Mutating an antibody Fv against a Rhizobiaceae helix-turn-helix protein

The target is an HTH cro/C1-type domain-containing protein from Rhizobiaceae, and the sequence used here may be just one domain of it.

Target: MLIAPSTILKAAREFLGLSQDQVEALLGISRKTVQRVERGDPVIEHYVLRLQLFYEENGIEFVPPANEKGWGIFNHNTRDDPLRLNRLPEVKTERKKMRKPVEKALTEKW

The binder is an antibody Fv with a heavy (VH) and a light (VL) variable domain. Numbering runs sequentially along each chain.

Starting Fv: VH: QVQLQQPGTELVNPGASLKMSCKTSGYTFTNSEDHWVKQTPGQGLEWIGAIKPKDGSTSYSQKFKGKATLTTDTSSSTAYMQLSSLTSEDSAVYYCARTSLLTLAYWGQGTSVTVSS VL: QIVLTQSPSSLAVSVGEKVTLSCKSSQSLHDSSKNINLLAWYQQKSGRSPKLLLHWASIRESGVPDRFTGSGSGTDFTLTISSVKAEDLAVYYCQQEYKLPYTFGGGTKLEIK

Co-folded model of the target and the binder:
Amino acid sequence: MLIAPSTILKAAREFLGLSQDQVEALLGISRKTVQRVERGDPVIEHYVLRLQLFYEENGIEFVPPANEKGWGIFNHNTRDDPLRLNRLPEVKTERKKMRKPVEKALTEKW
Amino acid sequence: QVQLQQPGTELVNPGASLKMSCKTSGYTFTNSEDHWVKQTPGQGLEWIGAIKPKDGSTSYSQKFKGKATLTTDTSSSTAYMQLSSLTSEDSAVYYCARTSLLTLAYWGQGTSVTVSS
Amino acid sequence: QIVLTQSPSSLAVSVGEKVTLSCKSSQSLHDSSKNINLLAWYQQKSGRSPKLLLHWASIRESGVPDRFTGSGSGTDFTLTISSVKAEDLAVYYCQQEYKLPYTFGGGTKLEIK
């Protein structure tokens, strides 16, 4: 099993349409640890392995470099529906549920 | 919330065959394996075999070759196990389970099979 | 095939006590390519299916209380419950996921006094 680089793991999470908080809720790896993996910081090896296997289970195929091609990924969830990035049930995150976004739209001023 | 749904009980005659189902909800079949486990009172848990829904490949414990046949129907997210030539020794609870992170993470509630004498 | 031997076969303890359960494998469960030990721990309450507690010997499944810890490597593995609760009444199984056919230990029955 070839471990994907940190930036490719970040791309895989984003291609699944998952936030770091959603990965924490689904897998039990803290958001801070997910950030460290994605930055390429030293982490205990099993965190990287758990993230990569989780993405592969959810439709990501990691493609190592070959010939003149670099690292790639496929998201097989998009095979029949290009807008369906994952097949996971709706995921609650405590950080986003603590309060609704208050009239921040007014302060954001579009 | 992956859930595996199995029929609760099956009463069957000796010599018959039985095909039991394991339907997955809240999760896709892709890249996960379906495994089957037999539990008898006092004898514990025995692995029967596994099937990969992706390509239909199977593996069986030697004890269950010729007894159990595993199939899948990916369109309905259902795995099946057929037991042939049933005897009283086949009376047991049969679980289906699905892998996550190389481990049997999700289990059905089991099908209790009784082979009448 | 790989034989898993669990000890003790049963024990009874009071709420709040520390419990240590042993699982010994007839061969190493260490996967050198992944640097993990391919052993799982399950809890089974009467009339229910097994519930995964720990995978890769020491990694708690989501929702499992932190009083459950797994340790060990190679052939010797331990499940520890740091402070037993009444709800921990169950049979505990180890299972090797190192190679087919997968095998289970004989179980340890934990009773609450």

The site is mostly helical. Target Leu27, Leu49, Leu53 and Phe54 offer a hydrophobic surface, with His46, Arg50, Glu56 and Glu57 on the same stretch and Met1 nearby. All structures and outcomes here are computed predictions, with no experimental check. Each mutant is built on and compared with the template, meaning the best design up to that point.

1. VH Y27R+T30K+S100R. Tyr27 and Thr30 in CDR-H1 graze target Asn58 and Glu57 respectively, and Ser100 in CDR-H3 also brushes Glu57. The mutant scores far below the template. It has no reliable pose, so there are no new contacts to inspect. Three positive charges near a glutamate look attractive on paper, but these long side chains may not fit where they are placed.

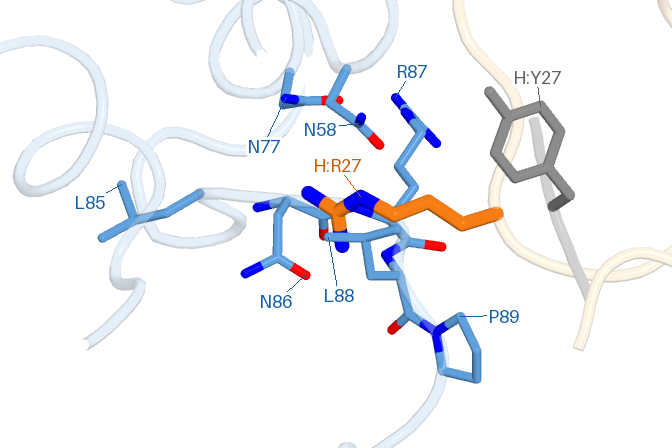
VH Y27R overlaid on the template pose near target Asn58, Asn77 and Arg87, with the old side chain gray, the new one orange and target residues blue. These views use one predicted model apiece and draw its polar contacts as dashes; a bond that most other predictions lack is treated as absent in the text.

2. VH L101Y+L102I. In CDR-H3, Leu101 rests against target Leu27, Leu53 and Phe54 while its backbone hydrogen-bonds to Glu57. Leu102 also contacts Leu53. The pair is predicted to diminish binding sharply, and the Fv's placement becomes uncertain. Tyrosine adds a ring and a hydroxyl, and isoleucine moves the branch closer to the backbone. Either could disturb a close hydrophobic fit.

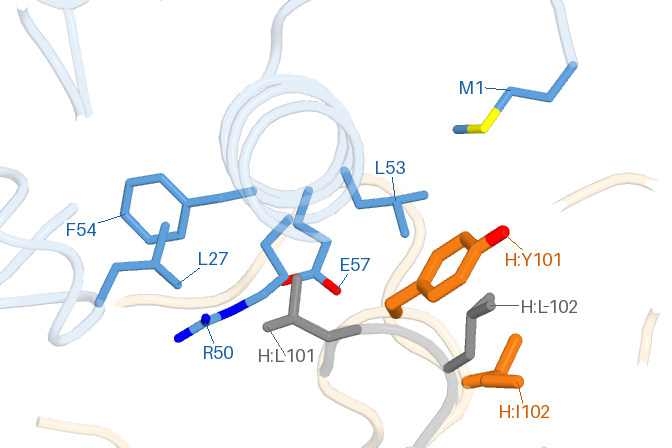
VH L101Y+L102I overlaid on the template pose, with target Leu27, Leu53, Phe54 and Glu57.

3. VH L101H + VL K34F. VH Leu101 sits on the hydrophobic patch, and VL Lys34 in CDR-L1 lies against target Met1 and Leu49. This one lands far below the template, with no dependable complex. Histidine is probably too polar for the patch, while a rigid phenyl ring may be unable to follow the path of lysine's flexible chain. The two effects cannot be separated.

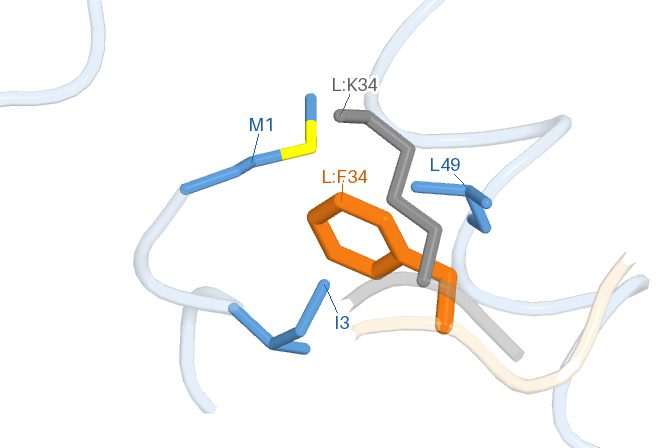
VL K34F overlaid on the template pose beside target Met1, Ile3 and Leu49.

4. VL S62K+L100T. Neither Ser62, in the CDR-L2 region, nor Leu100, in CDR-L3, has a stable contact with the target. The mutant scores above the template and replaces it. The pose shifts, and Lys62 now lies against target Ala25 and hydrogen-bonds to its backbone, while Thr100 stays out of contact. Lysine's extra reach is a plausible explanation, though an indirect effect of Thr100 remains possible.

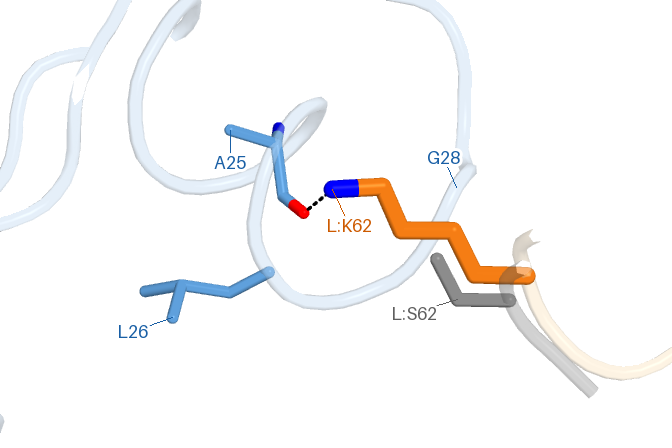
VL S62K with target Ala25, Leu26 and Gly28.

5. VH L102Y + VL W56F. VH Leu102 touches target Leu53, and VL Trp56 in CDR-L2 spreads across His46, Leu49, Arg50 and Leu53. Predicted binding drops steeply, and no trustworthy pose emerges. Phenylalanine covers less of the helix than tryptophan, and tyrosine may crowd the spot that leucine filled. Both mutations affect the packing around target Leu53, so either could be responsible.

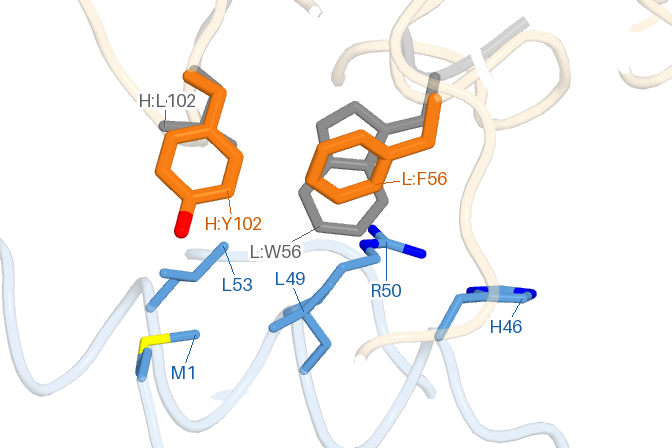
VL W56F and VH L102Y near target His46, Leu49, Arg50 and Leu53.

6. VH Y27G + VL W56Y+K62W. VH Tyr27 only skims target Asn58, VL Trp56 covers the helix, and VL Lys62 holds the backbone of Ala25. The combination scores far below the template, with its position on the target unresolved. A smaller ring at VL 56 again means less surface for packing. Tryptophan is also unlikely to reproduce the lysine's hydrogen bond, and glycine may loosen CDR-H1.

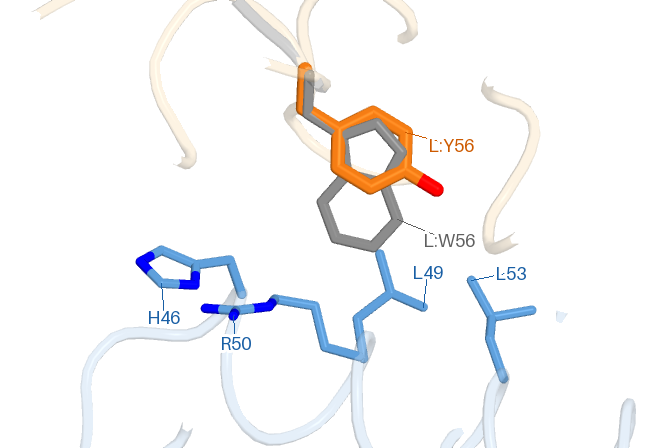
VL W56Y overlaid on the template pose against target His46, Leu49, Arg50 and Leu53.

7. VH Y27N + VL S33E. VH Tyr27 has its glancing contact with target Asn58, and VL Ser33 in CDR-L1 has no consistent partner. These mutations are predicted to boost binding, and both go into the template. Glu33 lies against target Met1 and hydrogen-bonds to its backbone, while Asn27 lightly touches Asn58 and Arg87. The longer, acidic side chain may anchor the target's N-terminus, although the gain belongs to the pair.

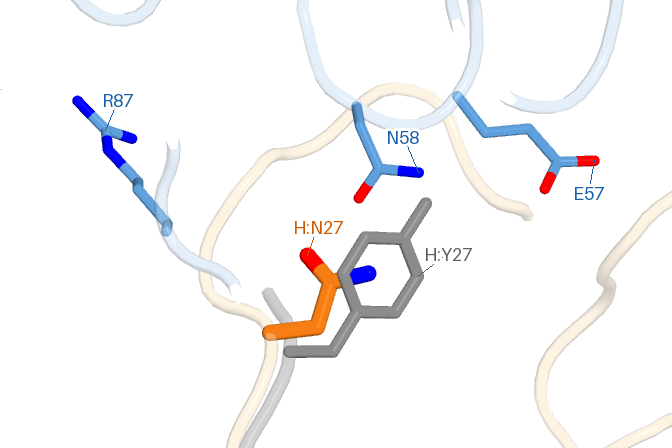
VH Y27N with target Glu57, Asn58 and Arg87.

8. VH L101Y + VL I59V. VH Leu101 now contacts target Arg50, Leu53 and Phe54 and retains its backbone bond to Glu57. VL Ile59 in CDR-L2 leans on His46 and Arg50. The result is far below the template, and the docking is unreliable. Tyrosine at VH 101 has now accompanied a large loss with two different partners, which makes it the main suspect. Valine's missing carbon could also thin the VL contact.

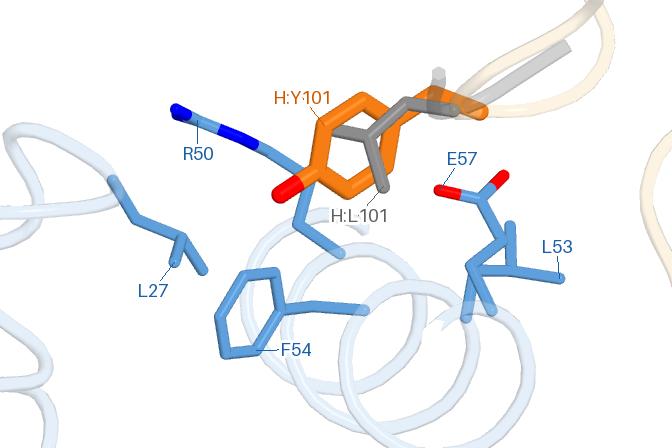
VH L101Y among target Leu27, Arg50, Leu53, Phe54 and Glu57.

9. VH F29D + VL E33T+N35H. VH Phe29 in CDR-H1 rests on target Asn58 and Gly59. In CDR-L1, Glu33 holds Met1 and Asn35 hydrogen-bonds to Glu45. The mutant is predicted to diminish binding greatly and has no well-defined pose. Aspartate replaces a packing ring with a negative charge close to target Glu56 and Glu57, where repulsion is likely. The VL mutations put two hydrogen bonds at risk as well.

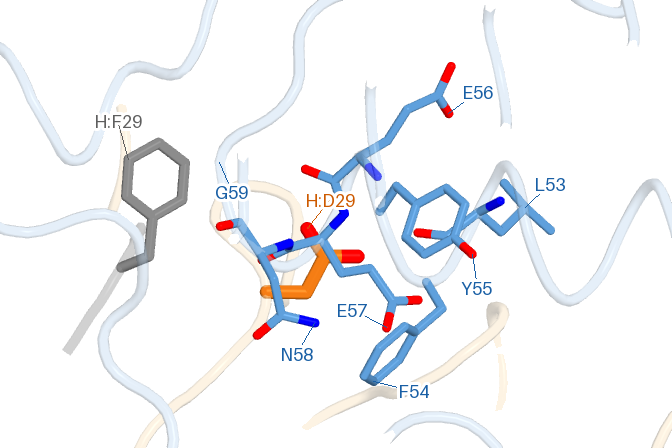
VH F29D overlaid on the template pose near target Glu56, Glu57, Asn58 and Gly59.

10. VH S100T+L101R. Ser100 hydrogen-bonds to target Glu57 in this template, and Leu101 sits on Arg50, Leu53 and Phe54. The mutant scores far below the template, without a credible bound arrangement. Arginine would bring a positive charge onto a hydrophobic patch and next to target Arg50, which seems unfavorable on both counts. Threonine keeps the hydroxyl, but its methyl group may get in the way.

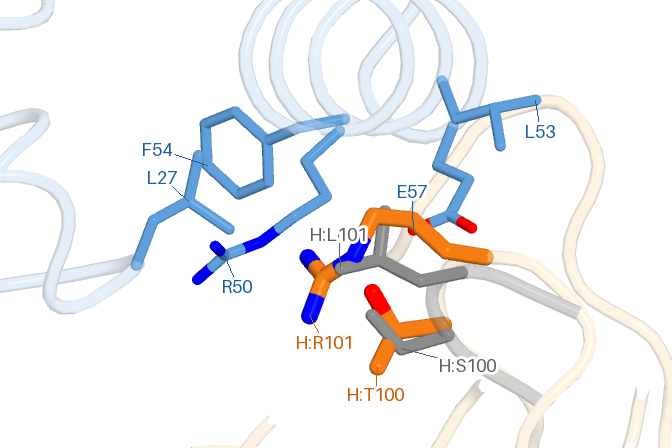
VH S100T+L101R overlaid on the template pose, with target Arg50, Leu53, Phe54 and Glu57.

11. VL K62S+T100L. This restores both starting residues: Lys62 currently packs and hydrogen-bonds at target Ala25, and Thr100 has no regular contact. The reversion scores below the template. Neither Ser62 nor Leu100 engages the target steadily, and VL Lys34 also loses its contact with Met1. That supports the value of the Lys62/Thr100 pair and suggests that it helps seat the wider VL surface.

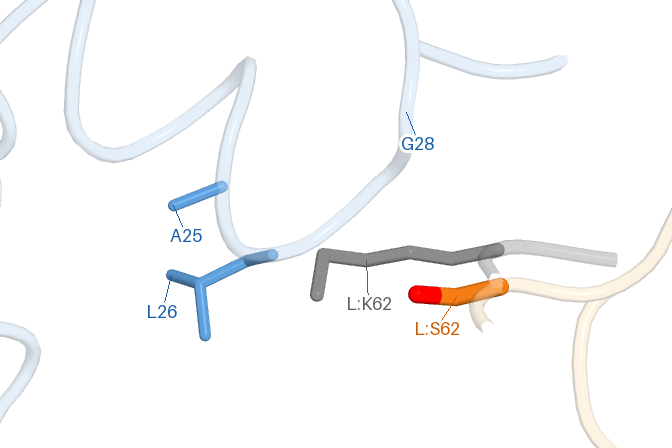
VL K62S beside target Ala25, Leu26 and Gly28.

12. VH T99W + VL E61N. VH Thr99 at the base of CDR-H3 and VL Glu61 in the CDR-L2 region both lack stable target contacts. A boost in binding is predicted, and the mutant becomes the template. Neither new residue makes a lasting contact, so the interface does not explain the gain. Tryptophan might brace CDR-H3, or losing a negative charge might help, but both are guesses.

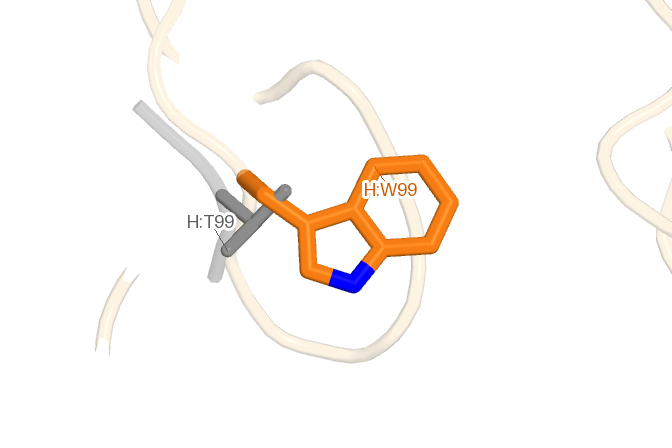
VH T99W, with no target residue close enough to be drawn.

13. VH N31R+L101I. Asn31 in CDR-H1 hydrogen-bonds to the backbone of target Glu56, and Leu101 occupies its usual place on Arg50, Leu53 and Phe54. The pair scores far below the template and leaves the pose in doubt. Isoleucine has leucine's size but branches earlier, which may not suit the loop as it stands. The much longer arginine could also contribute.

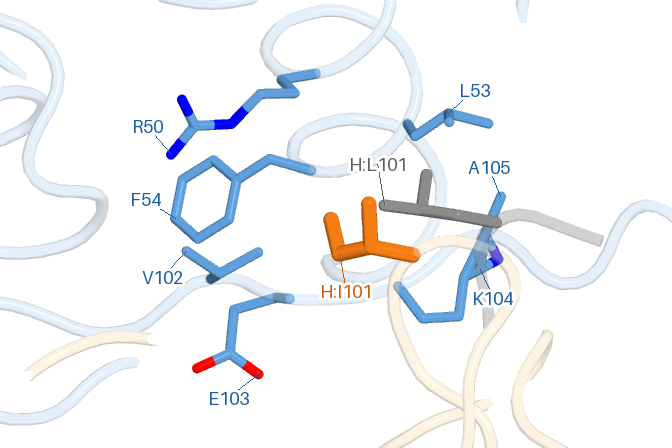
VH L101I with target Arg50, Leu53 and Phe54, plus target Val102 through Ala105.

14. VH L101I + VL K99S. VH Leu101 has the same patch contacts and backbone bond, while VL Lys99 in CDR-L3 has no persistent partner. Binding is predicted to diminish heavily, and again the complex is poorly defined. Isoleucine is the common factor with the previous mutant, suggesting that this template accommodates it badly, though it is not tested alone.

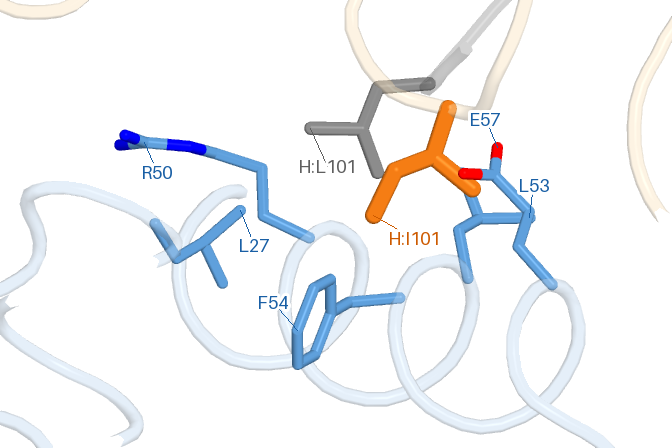
VH L101I overlaid on the template pose near target Leu27, Arg50, Leu53, Phe54 and Glu57.

15. VH N31R+L101I+A105R. Asn31 bonds to the target Glu56 backbone, Leu101 covers the patch, and Ala105 in CDR-H3 has no stable target contact. The triple mutant scores above the template, and all three mutations are carried forward. Arg31 keeps the Glu56 bond and adds packing against Glu57 and Gly59, while Ile101 reproduces leucine's contacts. The only difference from mutant 13 is A105R, so that mutation turns a large loss into a gain in this background. Arg105 has no steady hold on the target itself. It may shape the loop so that isoleucine fits, or add useful charge near the target's glutamates.

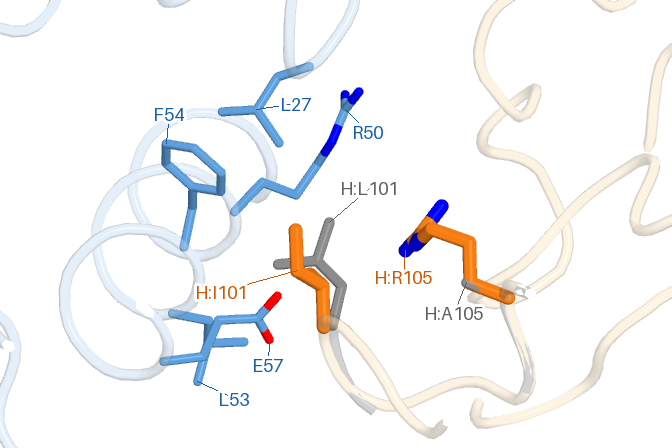
VH L101I+A105R with target Leu27, Arg50, Leu53, Phe54 and Glu57.

16. VH S100L + VL I59T. VH Ser100 hydrogen-bonds to target Glu57, and VL Ile59 contacts His46 and Arg50. This mutant falls far below the template, with no convincing pose. Leucine cannot supply serine's hydrogen bond and, like the arginine and threonine tried there, takes more room. Threonine at VL 59, like valine, offers less hydrophobic surface than isoleucine. Either could account for the loss.

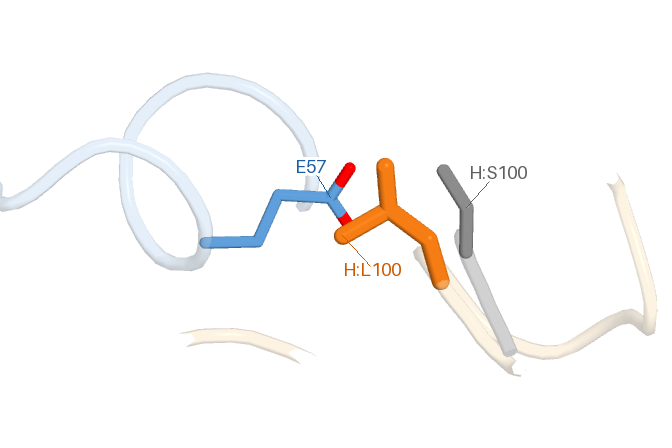
VH S100L overlaid on the template pose next to target Glu57.

17. VH I101F + VL K62S. VH Ile101 sits on target Arg50, Leu53 and Phe54 with its backbone bonded to Glu57, and VL Lys62 bonds to the Ala25 backbone. The prediction is for greatly diminished binding, with an uncertain placement. Serine is probably too short to reach Ala25. The earlier mutant containing K62S lost less, so the phenyl ring may be the larger problem, in line with the other rings tried at VH 101.

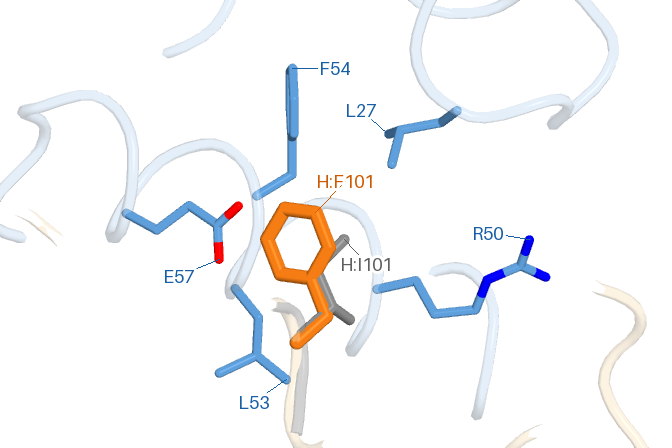
VH I101F overlaid on the template pose among target Leu27, Arg50, Leu53, Phe54 and Glu57.

The best design overall is mutant 15, which carries VH Y27N+N31R+T99W+L101I+A105R and VL S33E+E61N+S62K+L100T. It scores far above the starting Fv, and its interface is predicted with confidence.

Final Fv: VH: QVQLQQPGTELVNPGASLKMSCKTSGNTFTRSEDHWVKQTPGQGLEWIGAIKPKDGSTSYSQKFKGKATLTTDTSSSTAYMQLSSLTSEDSAVYYCARWSILTLRYWGQGTSVTVSS VL: QIVLTQSPSSLAVSVGEKVTLSCKSSQSLHDSEKNINLLAWYQQKSGRSPKLLLHWASIRNKGVPDRFTGSGSGTDFTLTISSVKAEDLAVYYCQQEYKTPYTFGGGTKLEIK

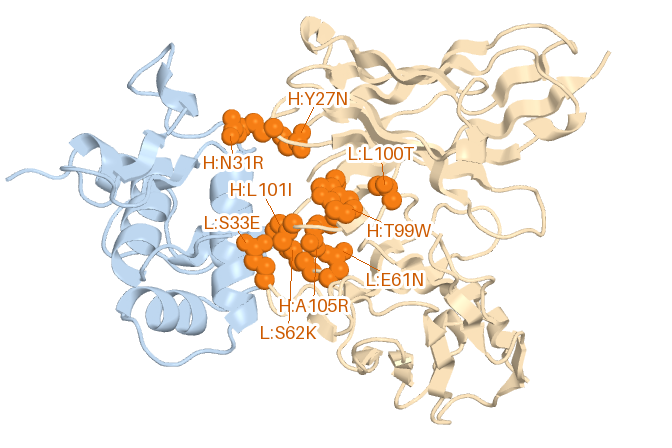
The whole final complex, with the target pale blue, the Fv pale orange and side chains that differ from the start shown as orange spheres.

The predictions favor a closely fitted hydrophobic center on the target helix. VH 101 wants a branched aliphatic side chain against Arg50, Leu53 and Phe54: leucine, or isoleucine, which succeeds only alongside VH Arg105. VH Leu102 covers Leu53, VL Trp56 spans His46, Leu49, Arg50 and Leu53, and VL Ile59 meets His46 and Arg50. VL Lys34 and Ile36 add packing at Leu49.

Around that center, the favored residues are polar and long enough to reach a partner. VL Glu33, VL Lys62 and VH Arg31 hydrogen-bond to the target backbone at Met1, Ala25 and Glu56 respectively. VL Asn35 pairs with Glu45, and the small VH Ser100 joins the backbone of VH 101 in holding Glu57. Positions without target contacts can matter too, as VH 105 shows.

The predictions argue against rings or charge at VH 101, larger residues at VH 100, smaller ones at VL 56 and VL 59, and an acid at VH 29. Every mutant combines several mutations, so these warnings are inferences, and the best supported is the one for VH 101.